# Point mutations in a nanobody against a DUF86 domain-containing protein

The target was a DUF86 domain-containing protein from Alphaproteobacteria.

Target sequence: MPPEKDERAALVDMLEFVHEIRSFVQGRSRQDLDTDRALLRALERMLELVGECARRVSEGTRRAYPSIPWRAMIGMRNIIAHEYGRVDLDLVWRTAQREMPPVAEALELVVASLTPPQ

Starting nanobody, numbered sequentially along the chain: AVQLQASGGGFVQPGGSLRLSCAASGFDISFHIMGWFRQAPGKEREFVSSIGSSGTVTNYADSVKGRFTISRDNSKNTVYLQMNSLRAEDTATYYCAKLPGYSGGRFYYYWGQGTQVTVSS

In silico complex, binder last:
Amino acid sequence: MPPEKDERAALVDMLEFVHEIRSFVQGRSRQDLDTDRALLRALERMLELVGECARRVSEGTRRAYPSIPWRAMIGMRNIIAHEYGRVDLDLVWRTAQREMPPVAEALELVVASLTPPQ
Amino acid sequence: AVQLQASGGGFVQPGGSLRLSCAASGFDISFHIMGWFRQAPGKEREFVSSIGSSGTVTNYADSVKGRFTISRDNSKNTVYLQMNSLRAEDTATYYCAKLPGYSGGRFYYYWGQGTQVTVSS
């Protein structure tokens, strides 16, 4: 388990993965998941990584930013692969296309509150 | 390779205005927080302003609030800083940055080349 100070890294990484998800679905459609296996695998992995980052964020920070759906994100791995070996493509697409943009805006607020670099 | 090219600096009298531009290449600014920093001679680089990926979240240093406006045009991969009511204390080299990364307990930025702004009578 990373130390509490590493939650800043988790928040920045989480935002980076969310931005990557948004970049990957730009100009694409749900139907692309039926034929582009590389796109599907990339989205699955990035969504799992978002969940891993969210799990490392402290309870205090989660309560400070309740607009982010922390429980849903932490549980992302279980939601995506709810059956053995099967992936719900509609859920993957909806999560990536509809739910990630508002998460990005909320995370940008969090990251903007972090200490500026030297 | 990420490149950020700041431009639009120059000499201006107090009370004047300048508009800085930052053209990005090697990445799509649409998916990043972008910002402006400045550094006067003999001083540390300081935060000026930042803008979120959609443009709806903006932040300003207290010293520039109400005078400076950050904006972005994602279709041109460009960020802007409109500077009004300029003062001598605004004299600095202005840098565009892609915000932020975190490594080794420190935040880091990708910095562009700076543009000089000189406010003098």

All structures and effects on binding described here were computed, and none has been tested by experiment.

1. The first mutation was Y102H in the binder's CDR3, where the tyrosine lay against R8, A9 and V12 on a target helix. Predicted binding was essentially unchanged, and the starting design remained the parent. The histidine gave up those contacts for a hydrogen bond to target D13, while binder I33 lost touch with target V111. The new polar contact may have roughly paid for the lost packing.

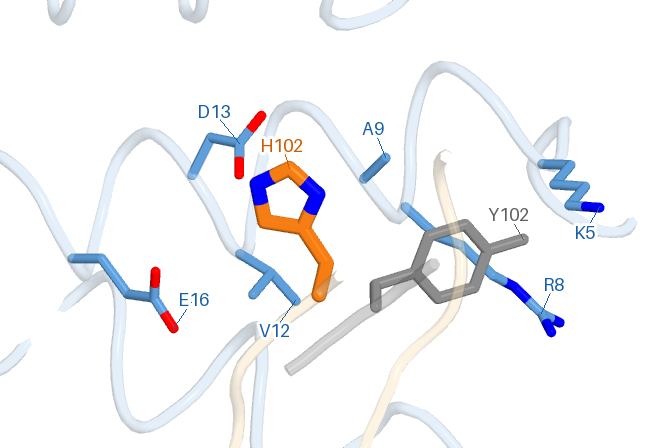
Y102H near target R8, A9, V12 and D13, with the old side chain in gray, the new one in orange and target residues in blue. The close-ups each come from a single predicted structure, whose polar contacts are dashed; some don't hold up in repeat predictions, and the text doesn't count them.

2. S54H replaced a CDR2 serine that hydrogen-bonded to target E105. With this mutation the binder was predicted to grip the target worse than the parent did, and it was dropped. The mutant could not be placed on the target with confidence, so there were no reliable new contacts to read. Perhaps histidine disturbed the serine's bond without supplying anything in its place.

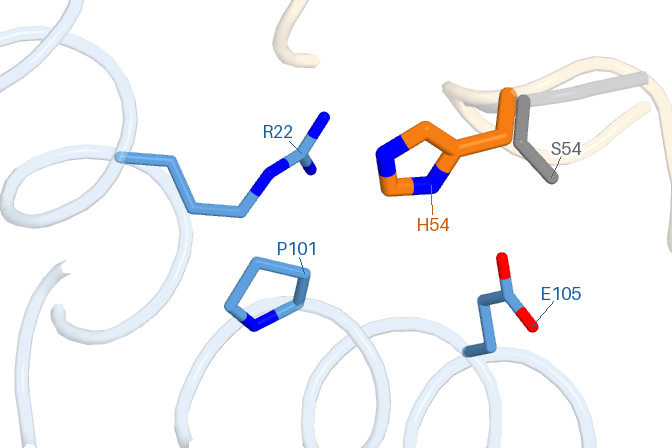
S54H with target R22, P101 and E105.

3. G52N added a side chain to a CDR2 glycine that only grazed target E108. Relative to the parent, the computed affinity was lowered, and the glycine stayed. The model gave no trustworthy bound arrangement. There may have been too little room for asparagine next to binder S53, which hydrogen-bonded to target R22 and E108.

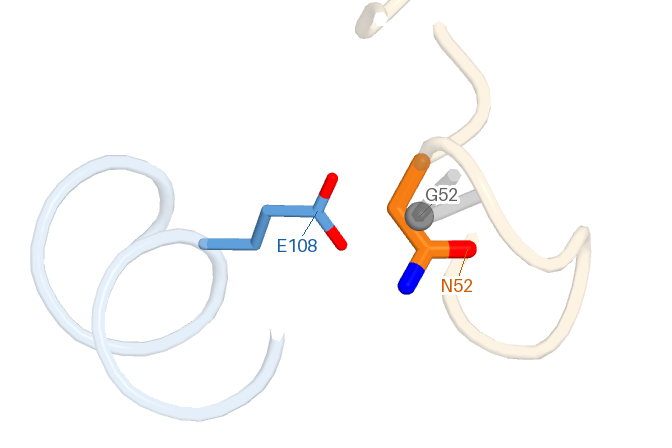
G52N with target E108.

4. S54Y returned to the CDR2 serine that bonded to target E105, this time with tyrosine. The mutation was predicted to benefit binding, and the mutant became the parent. Y54 hydrogen-bonded to target R22 and rested against R22, P101 and E105. Since histidine had fared worse here, a ring alone was apparently insufficient. Tyrosine probably had the reach to cover this patch and still offer its hydroxyl to the arginine.

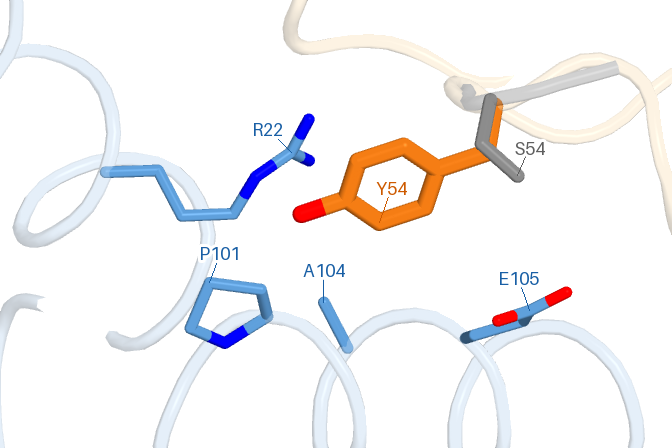
S54Y among target R22, P101, A104 and E105.

5. Y108N changed a CDR3 tyrosine that had no persistent contact with the target. It strengthened predicted binding and was carried forward with S54Y. The asparagine made no lasting contact either, but its neighbor, binder F107, now packed against target V12. The effect therefore looked indirect: removing a bulky ring may have let the loop settle differently.

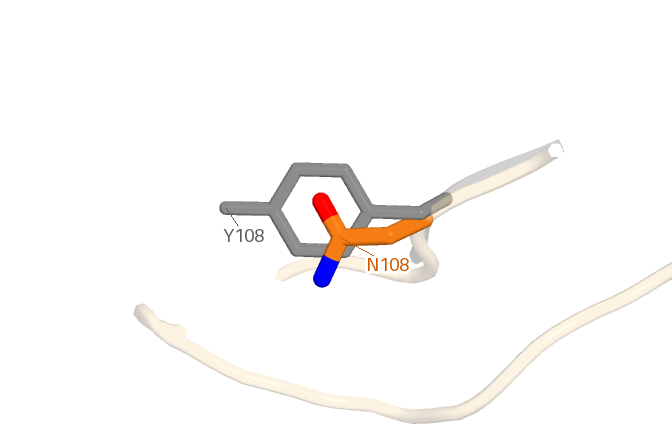
Y108N in the binder, with no target residue near enough to be drawn.

6. P100T replaced a CDR3 proline that, in this parent, just brushed target V12 and E16. With threonine there, the modeled binder gripped the target far better, and this mutant became the parent. T100 itself made only a glancing contact with E16, while binder F107 gained packing against target V111. Those contacts hardly explained so large a gain. Proline restricts the backbone, and releasing it may have helped CDR3 seat F107 on the hydrophobic surface.

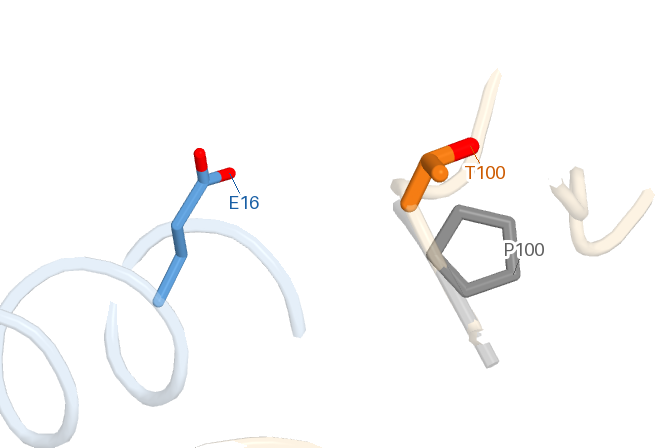
P100T beside target E16.

7. Y102H was tried again, now on the parent carrying S54Y, P100T and Y108N, where the tyrosine still lay on target R8, A9 and V12. The predicted affinity was sharply lowered, and the tyrosine was retained. H102 touched A9 and V12 and hydrogen-bonded to target D13 and the A9 backbone, but no longer packed against R8. The contacts did not show why a previously neutral swap now cost so much. Possibly the altered CDR3 depended more on a larger, less polar ring.

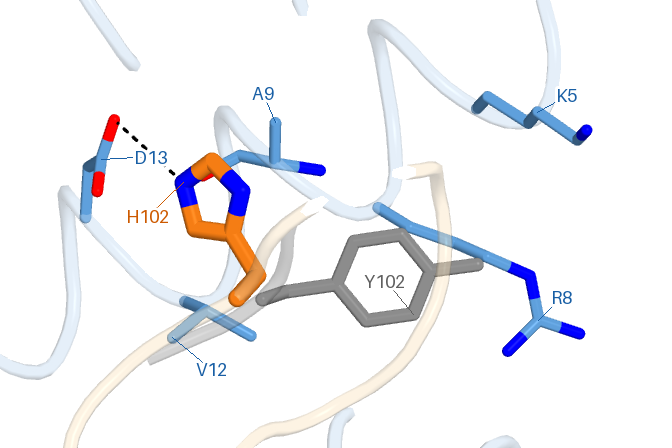
Y102H with target K5, R8, A9, V12 and D13.

8. G101I put a branched side chain on a CDR3 glycine that lightly touched target V12. It was predicted to be strongly detrimental to binding and was discarded. The isoleucine packed against target V12, L15 and E16, and the backbone of binder G105 gained a hydrogen bond to target D13. Elsewhere, however, binder I33 came off target L15, binder F47 came off target T115, and binder N59 lost its bond to the target A112 backbone. The added bulk seemed to have shifted the nanobody, buying local contact at the expense of the wider fit.

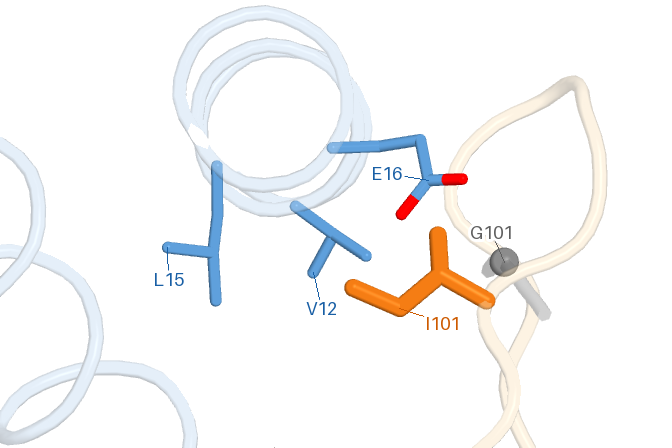
G101I facing target V12, L15 and E16.

9. Y102F removed just the hydroxyl from the CDR3 tyrosine resting on target R8, A9 and V12. This left predicted binding about where it was, and the parent was kept. Phenylalanine preserved those contacts and also touched target D6. Set beside the histidine result on the same parent, this suggested that the six-membered ring did the useful work and the hydroxyl was dispensable.

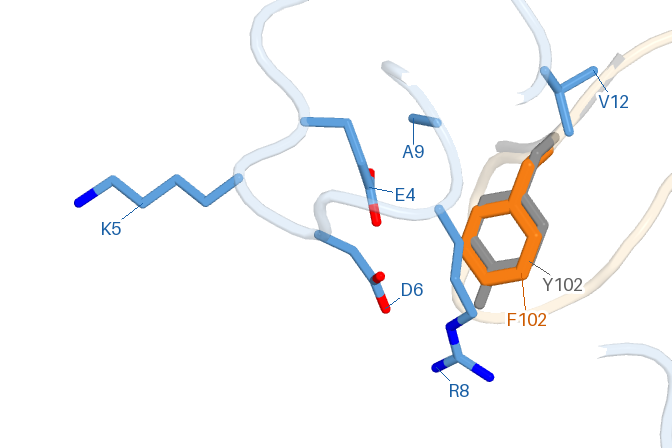
Y102F near target D6, R8, A9 and V12.

10. L99F enlarged a CDR3 leucine in marginal contact with target V111. The mutant was expected to hold the target about as well as the parent, and it was not adopted. F99 packed against target V12, while binder I33 lost its contact with target L15. One hydrophobic contact may simply have been traded for another.

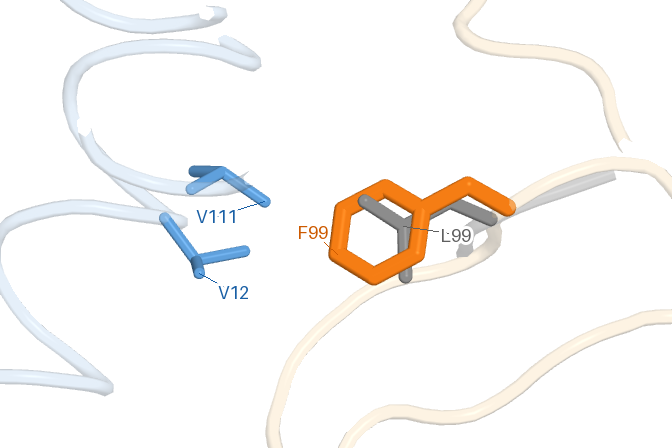
L99F with target V12 and V111.

11. H32F altered a CDR1 histidine that only skimmed target H19. The computed affinity was neither appreciably raised nor lowered, so the parent stood. Phenylalanine made the same faint contact with H19. The histidine's polar atoms thus appeared to contribute little, and another single ring could take its place.

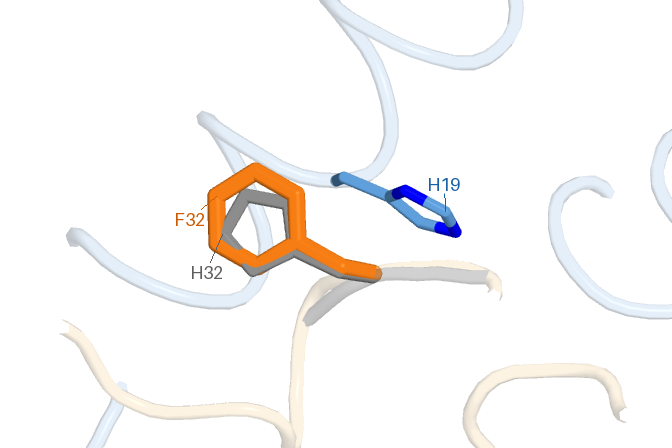
H32F beside target H19.

12. S53N changed the CDR2 serine whose side chain hydrogen-bonded to target R22 and E108, and whose backbone also bonded to E108. The mutation was predicted to be highly detrimental and was rejected. No dependable model of the bound mutant emerged. A serine hydroxyl can accept a bond from arginine while donating one to glutamate, and the longer asparagine probably could not fit the same geometry.

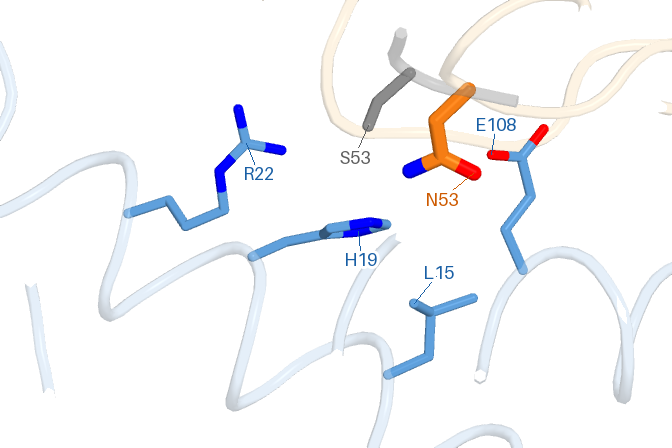
S53N among target L15, H19, R22 and E108.

13. G105D placed an acid at a CDR3 glycine that scarcely reached target K5. It left modeled binding much the same and was not carried forward. The aspartate lay against K5 and formed a salt bridge with it, and binder F47 picked up target P117. An ion pair at the edge of an interface often yields little, because both charges are already well served by water, and that may have applied here.

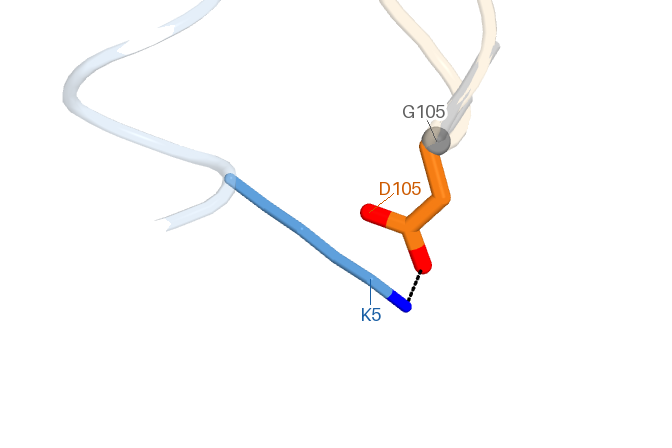
G105D with target K5.

14. T56S trimmed a methyl group from the CDR2 threonine that hydrogen-bonded to target E105. With serine, the binder's predicted grip was about the same, and the parent was unchanged. S56 kept the bond to E105, which suggested that the hydroxyl common to both residues was what this position contributed.

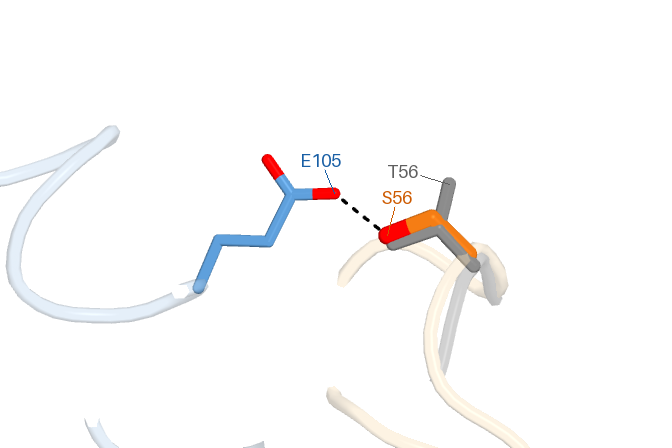
T56S next to target E105.

15. H32W put tryptophan in place of the CDR1 histidine that made slight contact with target H19. Relative to the parent, the computed affinity fell steeply, and the mutant was set aside. W32 packed against target H19 and E20, and binder F47 gained target P116. However, the backbone of binder S30 lost its hydrogen bond to target R22, and binder I33 left target L15. As phenylalanine had been tolerated, the likely trouble was the larger indole pushing CDR1 out of position.

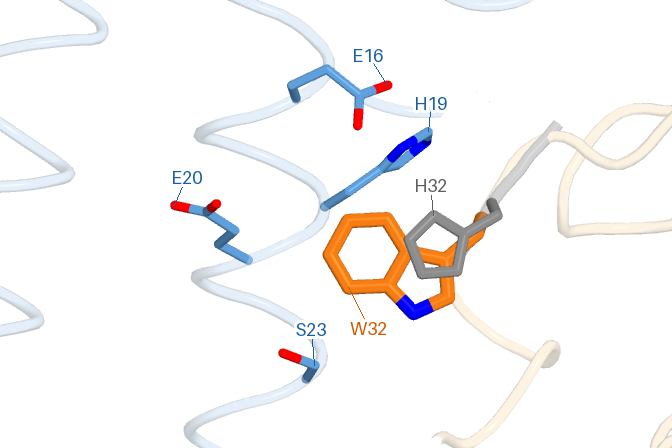
H32W near target E16, H19, E20 and S23.

16. V57R introduced a long, charged side chain at a CDR2 valine that sat against target E108 and L109. It was predicted to be very harmful to binding, and the valine stayed. Arginine kept the L109 contact but lost E108 and formed no salt bridge, despite the nearby glutamates. Binder Y54 gained a hydrogen bond to the target P101 backbone, while binder S30 lost its backbone bond to target R22. The site seemed to need compact, nonpolar packing more than a complementary charge.

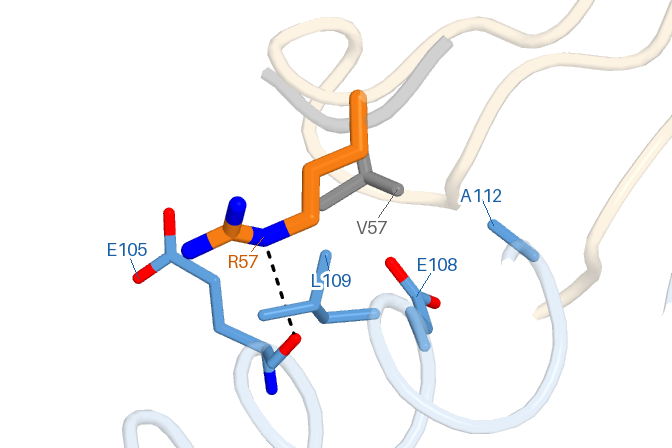
V57R with target E105, E108, L109 and A112.

17. N59L replaced a CDR2 asparagine that hydrogen-bonded to the backbone of target A112 and T115. Predicted binding was roughly unchanged, and the parent was retained. Leucine could not make those bonds and instead leaned against T115. Packing by a side chain of similar size may have made up the difference.

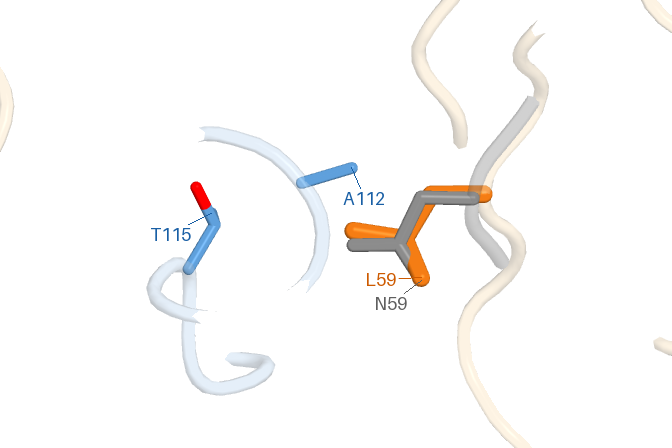
N59L beside target A112 and T115.

18. F31L changed the CDR1 phenylalanine that lay across target R22, S23 and Q26 and bonded through its backbone to target H19. With leucine, the binder was predicted to hold the target less well, and the mutation was not kept. L31 preserved the backbone bond and the packing against R22 and S23 but no longer reached Q26, while binder Y54 gained a bond to the target P101 backbone. The broad aromatic ring probably covered this end of the target helix more fully.

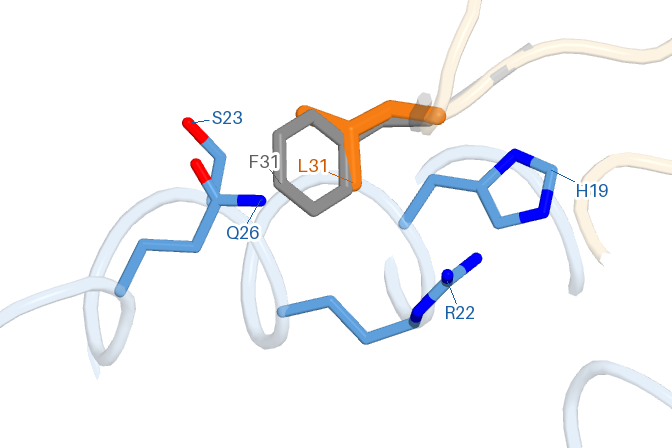
F31L with target H19, R22, S23 and Q26.

The best design was the mutant from step 6, carrying S54Y, P100T and Y108N. It was predicted to bind far better than the starting nanobody, and its interface was modeled with confidence.

Final sequence: AVQLQASGGGFVQPGGSLRLSCAASGFDISFHIMGWFRQAPGKEREFVSSIGSYGTVTNYADSVKGRFTISRDNSKNTVYLQMNSLRAEDTATYYCAKLTGYSGGRFNYYWGQGTQVTVSS

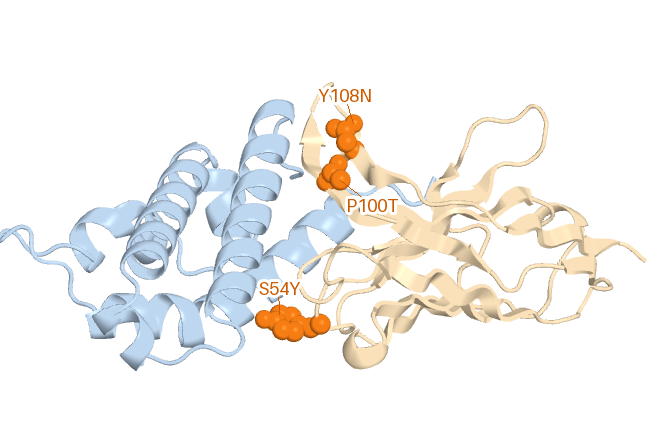
The whole final complex, with the target in pale blue, the binder in pale orange and the side chains that differ from the start as orange spheres.

The predictions favored a binder that met the target's charged R22, E105 and E108 with neutral hydroxyl groups from CDR2. That meant serine at binder position 53 to link R22 and E108, tyrosine at 54 to bond to R22 and cover P101 and E105, and threonine or serine at 56 for E105. Alongside these, they favored a compact valine at 57, whereas position 59 accepted either asparagine or leucine.

The rest of the modeled interface relied largely on packing. Phenylalanine was preferred to leucine at binder position 31, and either tyrosine or phenylalanine served at 102, over target R8, A9 and V12. Binder I33 on target L15, E108 and V111, binder F107 on target V12, V111, L114 and T115, and framework F47 on target T115 also took part, though none was mutated. Threonine at binder position 100 and asparagine at 108 were favored despite little or no direct contact, possibly through how CDR3 presented F107.

The predictions argued against enlarging binder G52, S53 or G101, at least with the residues tried, and against tryptophan at 32, arginine at 57, and histidine at 54 or, in the final loop, at 102. A new contact was no guarantee of better predicted binding, and added bulk was often accompanied by lost contacts elsewhere on the target.